The target is the Xre-family antitoxin component of a Roseibium toxin-antitoxin system, or possibly one domain of it.

Target sequence: MNFSDLEELWDTLTEARTRTRPEREQQILDKVEKFDSIHLLEDLLEQHFQTTSIKDISETDFDAATTLAWILIRRLRKSESGSVH

Starting antibody Fv, numbered sequentially along each chain: VH: DVQLQESGPSLVKPSQTLSLTCSVTGDSVERNALSWIRKFPGNRLEYMGYVGSSGRATYNPSLKSRISITRDTSKNQYYLDLNSVTTEDTATYYCANANLQYWGQGTLVTVSA VL: DIVLTQSPATLSVTPGNSVSLSCRASQSVTYFLHWYQQKSHESPRLLIKYASTLLSGIPSRFRGRGRGTRFRLSINSVETEDFGMYFCQQRFSSPVTFGGGTKLEIK

Folding the sequences together gives this model.
């Protein structure tokens, strides 16, 4: 991930932190559903936090979980615009 | 809370399969992911892979053709099989929970003719 | 794979002095960098998660800092029980990787 990608990620996370936790959860779910990729989010959360549901993430892990989720969303966006697989 | 304990043979011959068990006590095993990590002589740590609460396993690509991680929820046990071992697989093997906070005590496995 | 490079390989210190251990990632791990201590004949012990979050029960003399590719673990006023190996670990990108470790030993 280059410097420009990191800045965009931090801007996204900073904006997301202005919202309530339920709003942050729903925004992530909506974005992942747009790419028909809920199973990828579930796998990511299971690997890192032993749950498939963003709503069950502990308060101390929530920022980490949302960071990973937004990285996934950004990768999905780039894959959709750049290649067919 | 959660206690993990590795068990299995301490000596394995080259070309054989290394088989280890991780026994978990405390919280429900059915909902936990479990990882295997090994520490080589010289203090290098290698993450080997994990099996998730769904039963699906993910492996380090360096081991993909040789490794199998499975579980038995009725026994609260997780299993590591590493095929076709060589002396380079000599290491201390650990199991740990998903966030690598709780680790077993480790078991040294020596691969020697 | 993301390579984590720890320096120095060995750090000798007199108890009471302060030290700083470095971990450099070959590419950004954001703040997904964790620190472990491992004493002889023991399992790794998680000290710090997410670069700077101290786990419950870990003495406040331990502090983590960093983001991106450069991270430090500081120990203020080293105590005799602090000697051992220290590893950094990332799970920002698959596969999970560890640094080569820093041995903290008595001077």
């Amino acid at each position: 991930m280059n410097f420009s990608d990191l800045e965009e990620l931090w801007d996204t996370l900073t904006e997301a932190r202005t919202r309530t936790r339920p709003e942050r959860e729903q925004q992530i779910l909506d974005k992942v559903e747009k790419f028909d990729s809920i199973h990828l989010l579930e796998d990511l959360l299971e690997q890192h936090f032993q749950t498939t549901s963003i709503k069950d993430i502990s308060e101390t892990d929530f920022d980490a979980a949302t960071t990973l989720a937004w990285i996934l969303i950004r990768r999905l966006r780039k894959s959709e615009s750049g290649s067919v697989h | 809370d959660v206690q993990l304990q590795e068990s299995g043979p301490s000596l394995v011959k080259p070309s054989q399969t290394l088989s280890l068990t991780c026994s978990v006590t405390g919280d429900s095993v059915e909902r936990n992911a479990l990882s295997w990590i090994r520490k080589f002589p010289g203090n290098r740590l290698e993450y080997m892979g994990y099996v998730g609460s769904s039963g699906r396993a993910t492996y380090n690509p360096s081991l993909k053709s040789r490794i199998s991680i499975t579980r038995d929820t009725s026994k609260n046990q997780y299993y590591l099989d590493l095929n076709s071992v060589t002396t380079e697989d000599t290491a201390t093997y650990y199991c740990a929970n998903a966030n690598l906070q709780y680790w077993g005590q480790g078991t040294l496995v020596t691969v020697s003719a | 794979d993301i390579v984590l490079t720890q320096s120095p390989a060995t750090l000798s210190v007199t108890p009471g002095n302060s030290v700083s251990l470095s971990c450099r990632a070959s590419q950004s791990v954001t703040y997904f960098l964790h620190w472990y201590q491992q004493k002889s004949h023991e399992s790794p012990r998680l000290l710090i998660k997410y670069a700077s979050t101290l786990l419950s029960g870990i003495p406040s003399r331990f502090r983590g800092r960093g983001r991106g590719t450069r991270f430090r673990l500081s120990i203020n006023s080293v105590e005799t029980e602090d000697f051992g190996m220290y590893f950094c670990q990332q799970r920002f990108s698959s596969p999970v990787t560890f640094g080569g470790g820093t041995k903290l030993e008595i001077k």

All structures and outcomes here come from computed predictions, and no affinity has been measured.

## Mutant 1: light-chain position 92

The first mutant has isoleucine in place of light-chain Phe92, a CDR-L3 residue that rests against target Ile71. In the predictions, the substitution appears to boost binding. Isoleucine keeps the same contact, so the contacts alone do not explain the gain, though a smaller aliphatic group may fit this nonpolar spot more easily. The mutant becomes the incumbent, the best design so far and the basis for further substitutions.

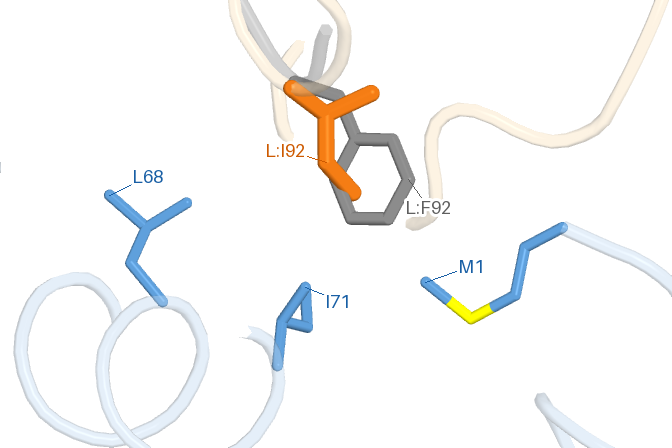
Isoleucine in place of light-chain Phe92 near target Met1, Leu68 and Ile71, with the old side chain gray, the new one orange and the target's residues blue. The close-ups each come from a single predicted structure, whose polar contacts are dashed; some don't hold up in repeat predictions, and the text doesn't count them.

## Mutant 2: light-chain position 32

Asparagine goes in place of light-chain Phe32, whose ring in CDR-L1 lies on the helical target residues Ala64, Thr67 and Leu68. The mutant is predicted to underperform the incumbent by a wide margin. No reliable bound structure emerges. A short polar amide is probably a poor cover for this largely nonpolar patch, and phenylalanine stays.

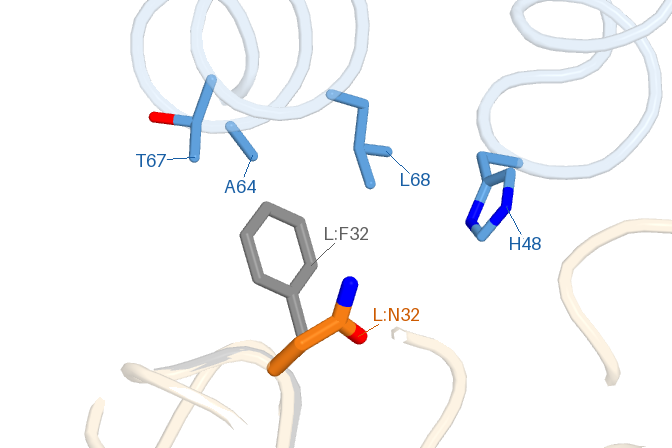
Asparagine in place of light-chain Phe32, overlaid on the earlier design's pose, with target His48, Ala64, Thr67 and Leu68.

## Mutant 3: heavy-chain position 99

This mutant carries glutamine in place of heavy-chain Asn99, which touches target Gln50 from CDR-H3. The likely effect is that predicted binding gets neither stronger nor weaker. The longer amide hydrogen-bonds to target Gln50 and to the backbone of Glu46 and Gln47, and also meets His48. However, light-chain Lys49 loses its salt bridge to target Asp61. Gains and losses may cancel, and the substitution is not kept.

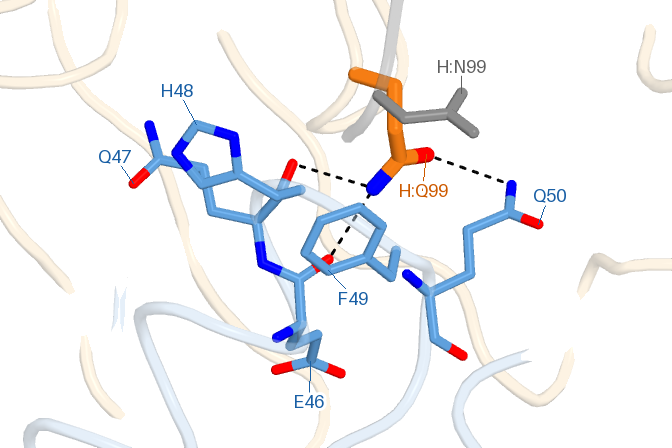
Glutamine in place of heavy-chain Asn99, with target Glu46 through Gln50.

## Mutant 4: heavy-chain position 98

Glutamine is tested in place of heavy-chain Ala98, a small CDR-H3 residue set against target Gln47. With this substitution, binding to the target is expected to be much poorer. The complex cannot be modelled with confidence. A long polar side chain plausibly finds too little room where a methyl group sat, and the incumbent stands.

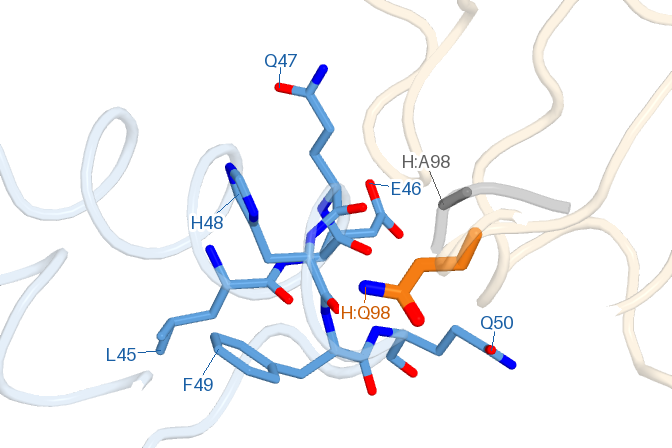
Glutamine in place of heavy-chain Ala98, superposed on the earlier design's pose, with target Leu45 through Gln50.

## Mutant 5: heavy-chain position 99

Here proline stands in place of heavy-chain Asn99, the neighbor of target Gln50. This mutant is predicted to show stronger binding than the incumbent. The ring lies against both Phe49 and Gln50 of the target. Heavy-chain Ala33 gains a backbone hydrogen bond to target Gln50, and light-chain Lys49 bonds to target Thr60, although light-chain Tyr50 and Ile92 each lose a packing contact. Proline restricts the backbone and may hold CDR-H3 in a shape that suits this surface. The mutant becomes the incumbent.

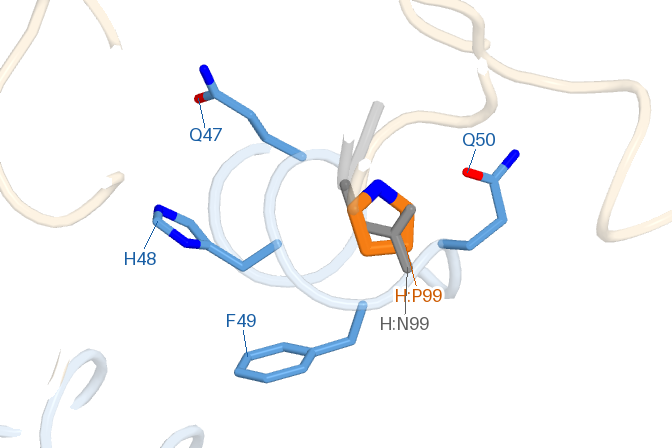
Proline in place of heavy-chain Asn99, with target Gln47, His48, Phe49 and Gln50.

## Mutant 6: light-chain position 31

The substitution is phenylalanine in place of light-chain Tyr31, a CDR-L1 residue that hydrogen-bonds to target Asp63, Thr67 and the backbone of Asp63 and Ala64. As modelled, it appears to be neutral. Without the hydroxyl those bonds disappear, but the ring lies across all three target residues. Packing may make up for the bonds, or they may add little over bonds to water. Tyrosine is retained.

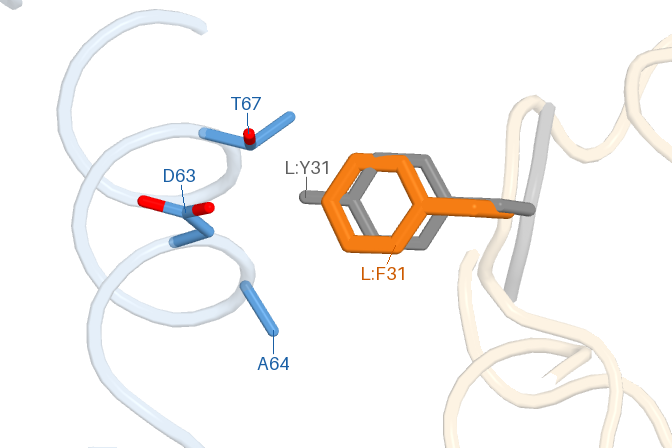
Phenylalanine in place of light-chain Tyr31, with target Asp63, Ala64 and Thr67.

## Mutant 7: heavy-chain position 50

Glutamate is introduced in place of heavy-chain Tyr50, which sits in CDR-H2, hydrogen-bonds to target Glu46 and leans on Gln47. The mutant is expected to fall far short of the incumbent. The prediction yields no dependable binding mode. Removing the ring and bringing a negative charge near target Asp43 and Glu46 probably trades packing for repulsion. The substitution is dropped.

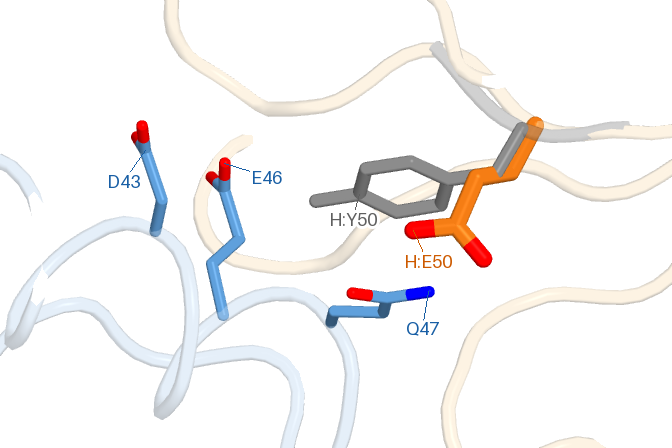
Glutamate in place of heavy-chain Tyr50, laid over the earlier design's pose, with target Asp43, Glu46 and Gln47.

## Mutant 8: light-chain position 32

This mutant has methionine in place of light-chain Phe32, which covers target Ala64, Thr67 and Leu68. The predicted result is binding of about the same strength. Methionine reaches the same three residues, suggesting that the patch needs nonpolar bulk and does not require an aromatic ring. The incumbent is unchanged.

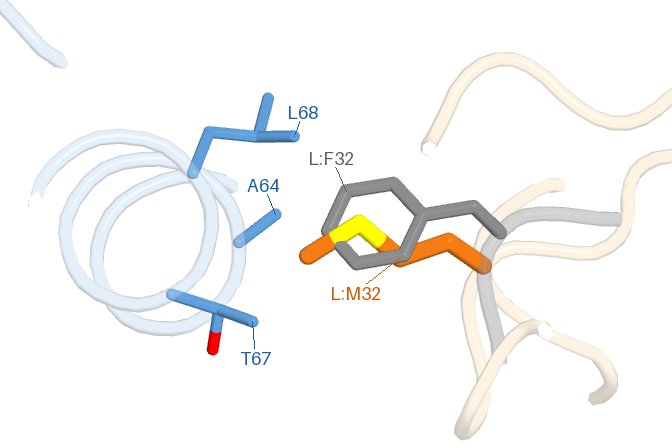
Methionine in place of light-chain Phe32, with target Ala64, Thr67 and Leu68.

## Mutant 9: light-chain position 32

Arginine goes in place of light-chain Phe32, over the same target patch of Ala64, Thr67 and Leu68. If this substitution is made, binding is expected to be far poorer. No convincing complex is obtained. Arginine is long and flexible like methionine, but its charged tip is probably costly to bury against these residues. Phenylalanine remains.

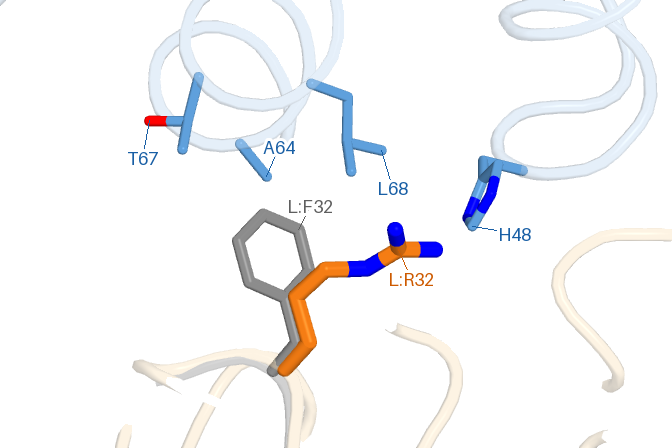
Arginine in place of light-chain Phe32, overlaid on the earlier design's pose, with target His48, Ala64, Thr67 and Leu68.

## Mutant 10: heavy-chain position 50

Lysine is tested in place of heavy-chain Tyr50, the partner of target Glu46 and Gln47. The mutant is predicted to bind more weakly than the incumbent. Lysine touches and hydrogen-bonds to target Gln47 but forms no salt bridge to Glu46, and three light-chain hydrogen bonds are lost. A positive charge seems less damaging than a negative one beside this acidic helix, yet neither replaces the ring and its hydroxyl. Tyrosine stays.

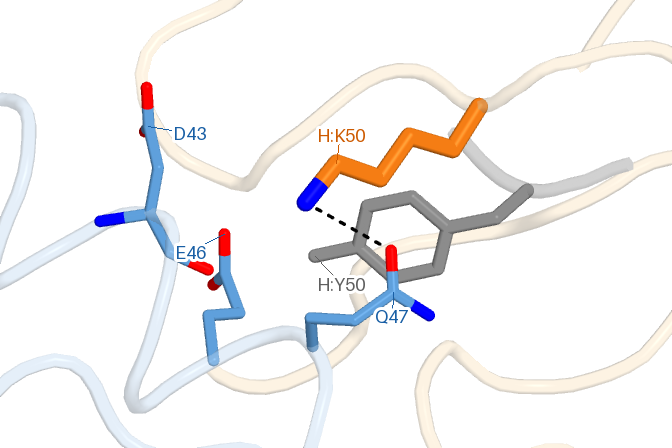
Lysine in place of heavy-chain Tyr50, with target Asp43, Glu46 and Gln47.

## Mutant 11: light-chain position 32

Tyrosine in place of light-chain Phe32 adds a hydroxyl to the ring that contacts target Ala64, Thr67 and Leu68. By the predictions, this appears to compromise binding severely. The mutant has no well-defined bound arrangement. The hydroxyl may lack space or a bonding partner, which would agree with the poor showing of the other polar residues here. It is not carried forward.

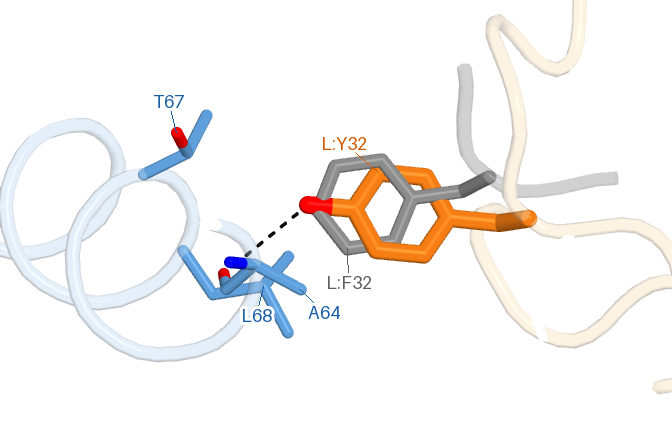
Tyrosine in place of light-chain Phe32, with target Ala64, Thr67 and Leu68.

## Mutant 12: heavy-chain position 98

This mutant carries isoleucine in place of heavy-chain Ala98, which in the incumbent touches target Gln47 and makes a backbone hydrogen bond to Gln50. It is predicted to underperform the incumbent. Isoleucine keeps both interactions and adds packing on target Gln50, but heavy-chain Ala33 and Tyr50 lose their contacts with target Glu46. Together with the glutamine result, this suggests that extra bulk here displaces neighboring residues from the target. Alanine is kept.

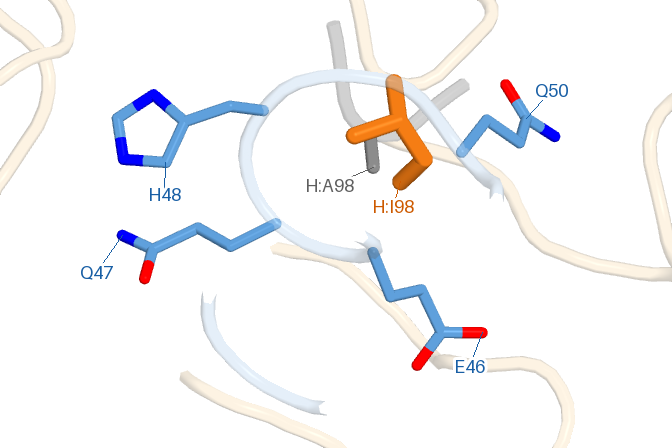
Isoleucine in place of heavy-chain Ala98, with target Glu46, Gln47, His48 and Gln50.

## Mutant 13: heavy-chain position 54

The substitution is arginine in place of heavy-chain Ser54, a CDR-H2 residue with no consistent target contact in the incumbent. The computed effect is that binding gets stronger. Arginine forms salt bridges with target Glu42 and Asp43 and lies against His39. Elsewhere, heavy-chain Val29 meets target Thr51, while light-chain Thr30 and Thr53 meet target Leu6 and Thr60, respectively. A long, positively charged side chain probably succeeds by reaching acidic groups that serine cannot. The mutant becomes the incumbent.

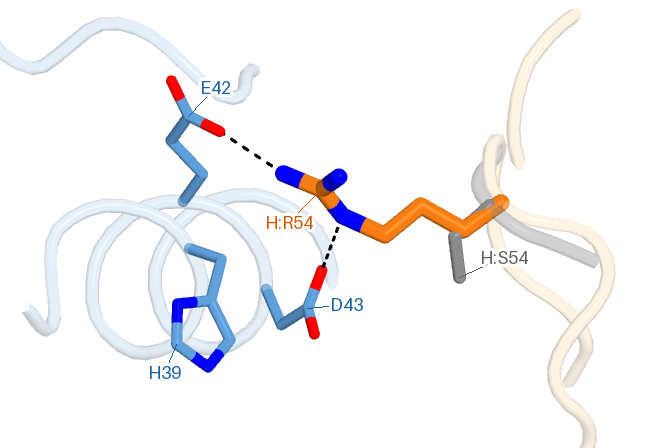
Arginine in place of heavy-chain Ser54, with target His39, Glu42 and Asp43.

## Mutant 14: heavy-chain position 33

Glycine goes in place of heavy-chain Ala33, which rests on target Glu46 from CDR-H1 and bonds to Gln50 through its backbone. With this substitution, binding is predicted to be much poorer. Glycine only grazes those two residues, and heavy-chain Val29 and Glu30 lose their backbone hydrogen bonds to target Gln50. Removing the methyl group may both leave a gap and loosen the loop. The incumbent stands.

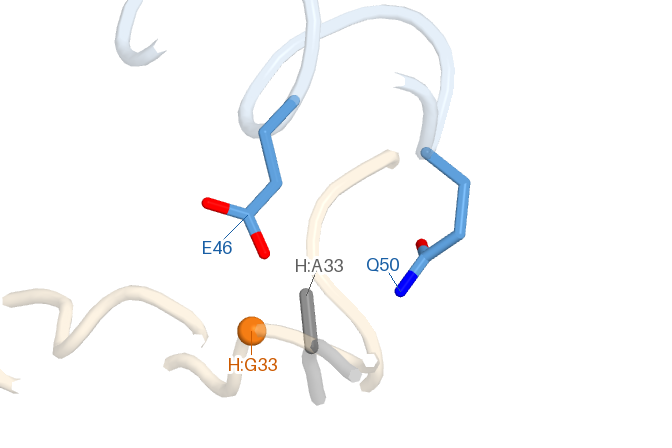
Glycine in place of heavy-chain Ala33, with target Glu46 and Gln50.

## Mutant 15: heavy-chain position 52

Serine is introduced in place of heavy-chain Gly52, a CDR-H2 residue in marginal contact with target Glu46. This mutant is expected to show weaker binding than the incumbent. Serine adds no useful contact, while heavy-chain Val29 and Glu30 no longer bond to target Gln50, and Val29 leaves target Thr51. The local contacts do not account for this, but even a small side chain may shift the closely spaced loops. Glycine is retained.

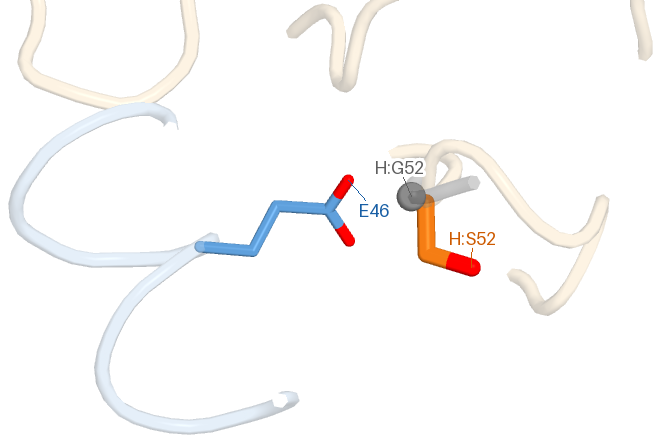
Serine in place of heavy-chain Gly52, with target Glu46.

## Mutant 16: light-chain position 50

This mutant has asparagine in place of light-chain Tyr50, a CDR-L2 residue that hydrogen-bonds to target Asp61 and lies against Asp61 and Ala64. In the model, the substitution appears to compromise binding. Asparagine loses target Asp61 and scarcely reaches Ala64, and several heavy-chain contacts also lapse. The amide is probably too short to supply either the packing or the hydrogen bond, so tyrosine stays.

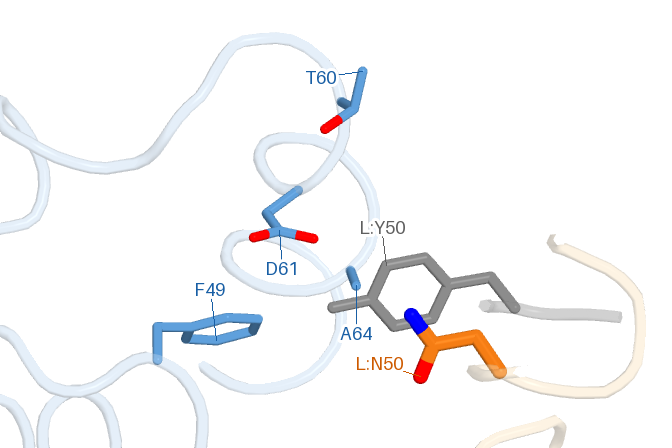
Asparagine in place of light-chain Tyr50, with target Phe49, Thr60, Asp61 and Ala64.

## Mutant 17: heavy-chain position 99

Leucine is tested in place of heavy-chain Pro99, which sits against target Phe49 and Gln50. The mutant is predicted to underperform the incumbent greatly. Leucine keeps both contacts and adds target His48, but heavy-chain Val29 and Ala33 lose their backbone hydrogen bonds to target Gln50. Proline's advantage therefore seems to come from its compact, rigid shape more than from nonpolar surface. The substitution is discarded.

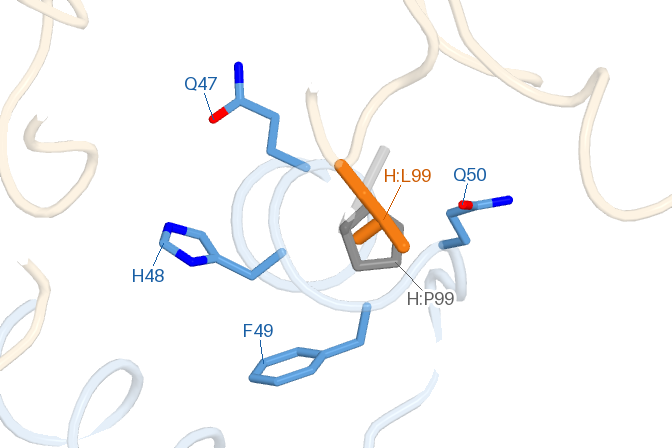
Leucine in place of heavy-chain Pro99, with target Gln47, His48, Phe49 and Gln50.

## The resulting design and the target's preferences

The best design overall is mutant 13, which combines light-chain Ile92 with heavy-chain Pro99 and Arg54. It is predicted to bind far better than the starting antibody, although confidence in its modelled interface is only moderate.

Final sequence: VH: DVQLQESGPSLVKPSQTLSLTCSVTGDSVERNALSWIRKFPGNRLEYMGYVGSRGRATYNPSLKSRISITRDTSKNQYYLDLNSVTTEDTATYYCANAPLQYWGQGTLVTVSA VL: DIVLTQSPATLSVTPGNSVSLSCRASQSVTYFLHWYQQKSHESPRLLIKYASTLLSGIPSRFRGRGRGTRFRLSINSVETEDFGMYFCQQRISSPVTFGGGTKLEIK

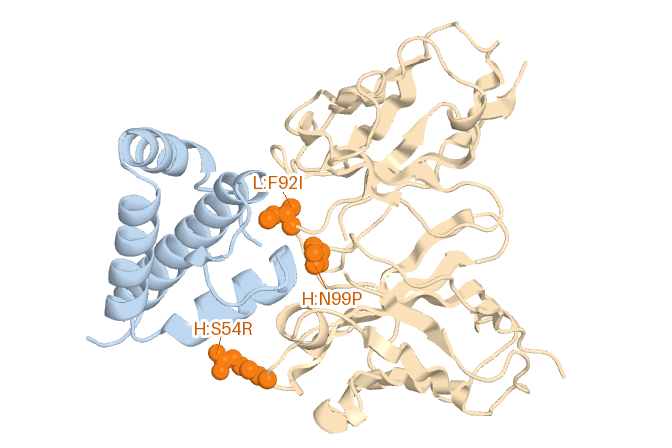
The whole final complex, with the target pale blue, the binder pale orange and the side chains that differ from the start as orange spheres.

Along the acidic target helix bearing Glu42, Asp43 and Glu46, the predictions favor a long, positively charged side chain at heavy-chain position 54 and tyrosine at heavy-chain position 50. Around target Glu46 through Gln50, they favor small or rigid residues: heavy-chain Ala33, Gly52, Ala98 and Pro99. These seem to let the binder's backbone approach closely enough to hydrogen-bond to target Gln50.

On the light chain, the predictions favor phenylalanine or methionine at position 32, covering target Ala64, Thr67 and Leu68. Isoleucine is preferred at position 92, where it contacts target Met1, Phe3 and Leu68 in the final model. Light-chain Tyr50 is favored for reaching target Asp61, while light-chain position 31 accepts its ring with or without the hydroxyl.

The predictions argue against polar or charged groups at light-chain position 32, a short amide at light-chain position 50, and either charge at heavy-chain position 50. They also disfavor added bulk at heavy-chain positions 52 and 98, leucine at 99 and glycine at 33. An extra local contact does not ensure better predicted binding when the rest of the interface loosens to accommodate it.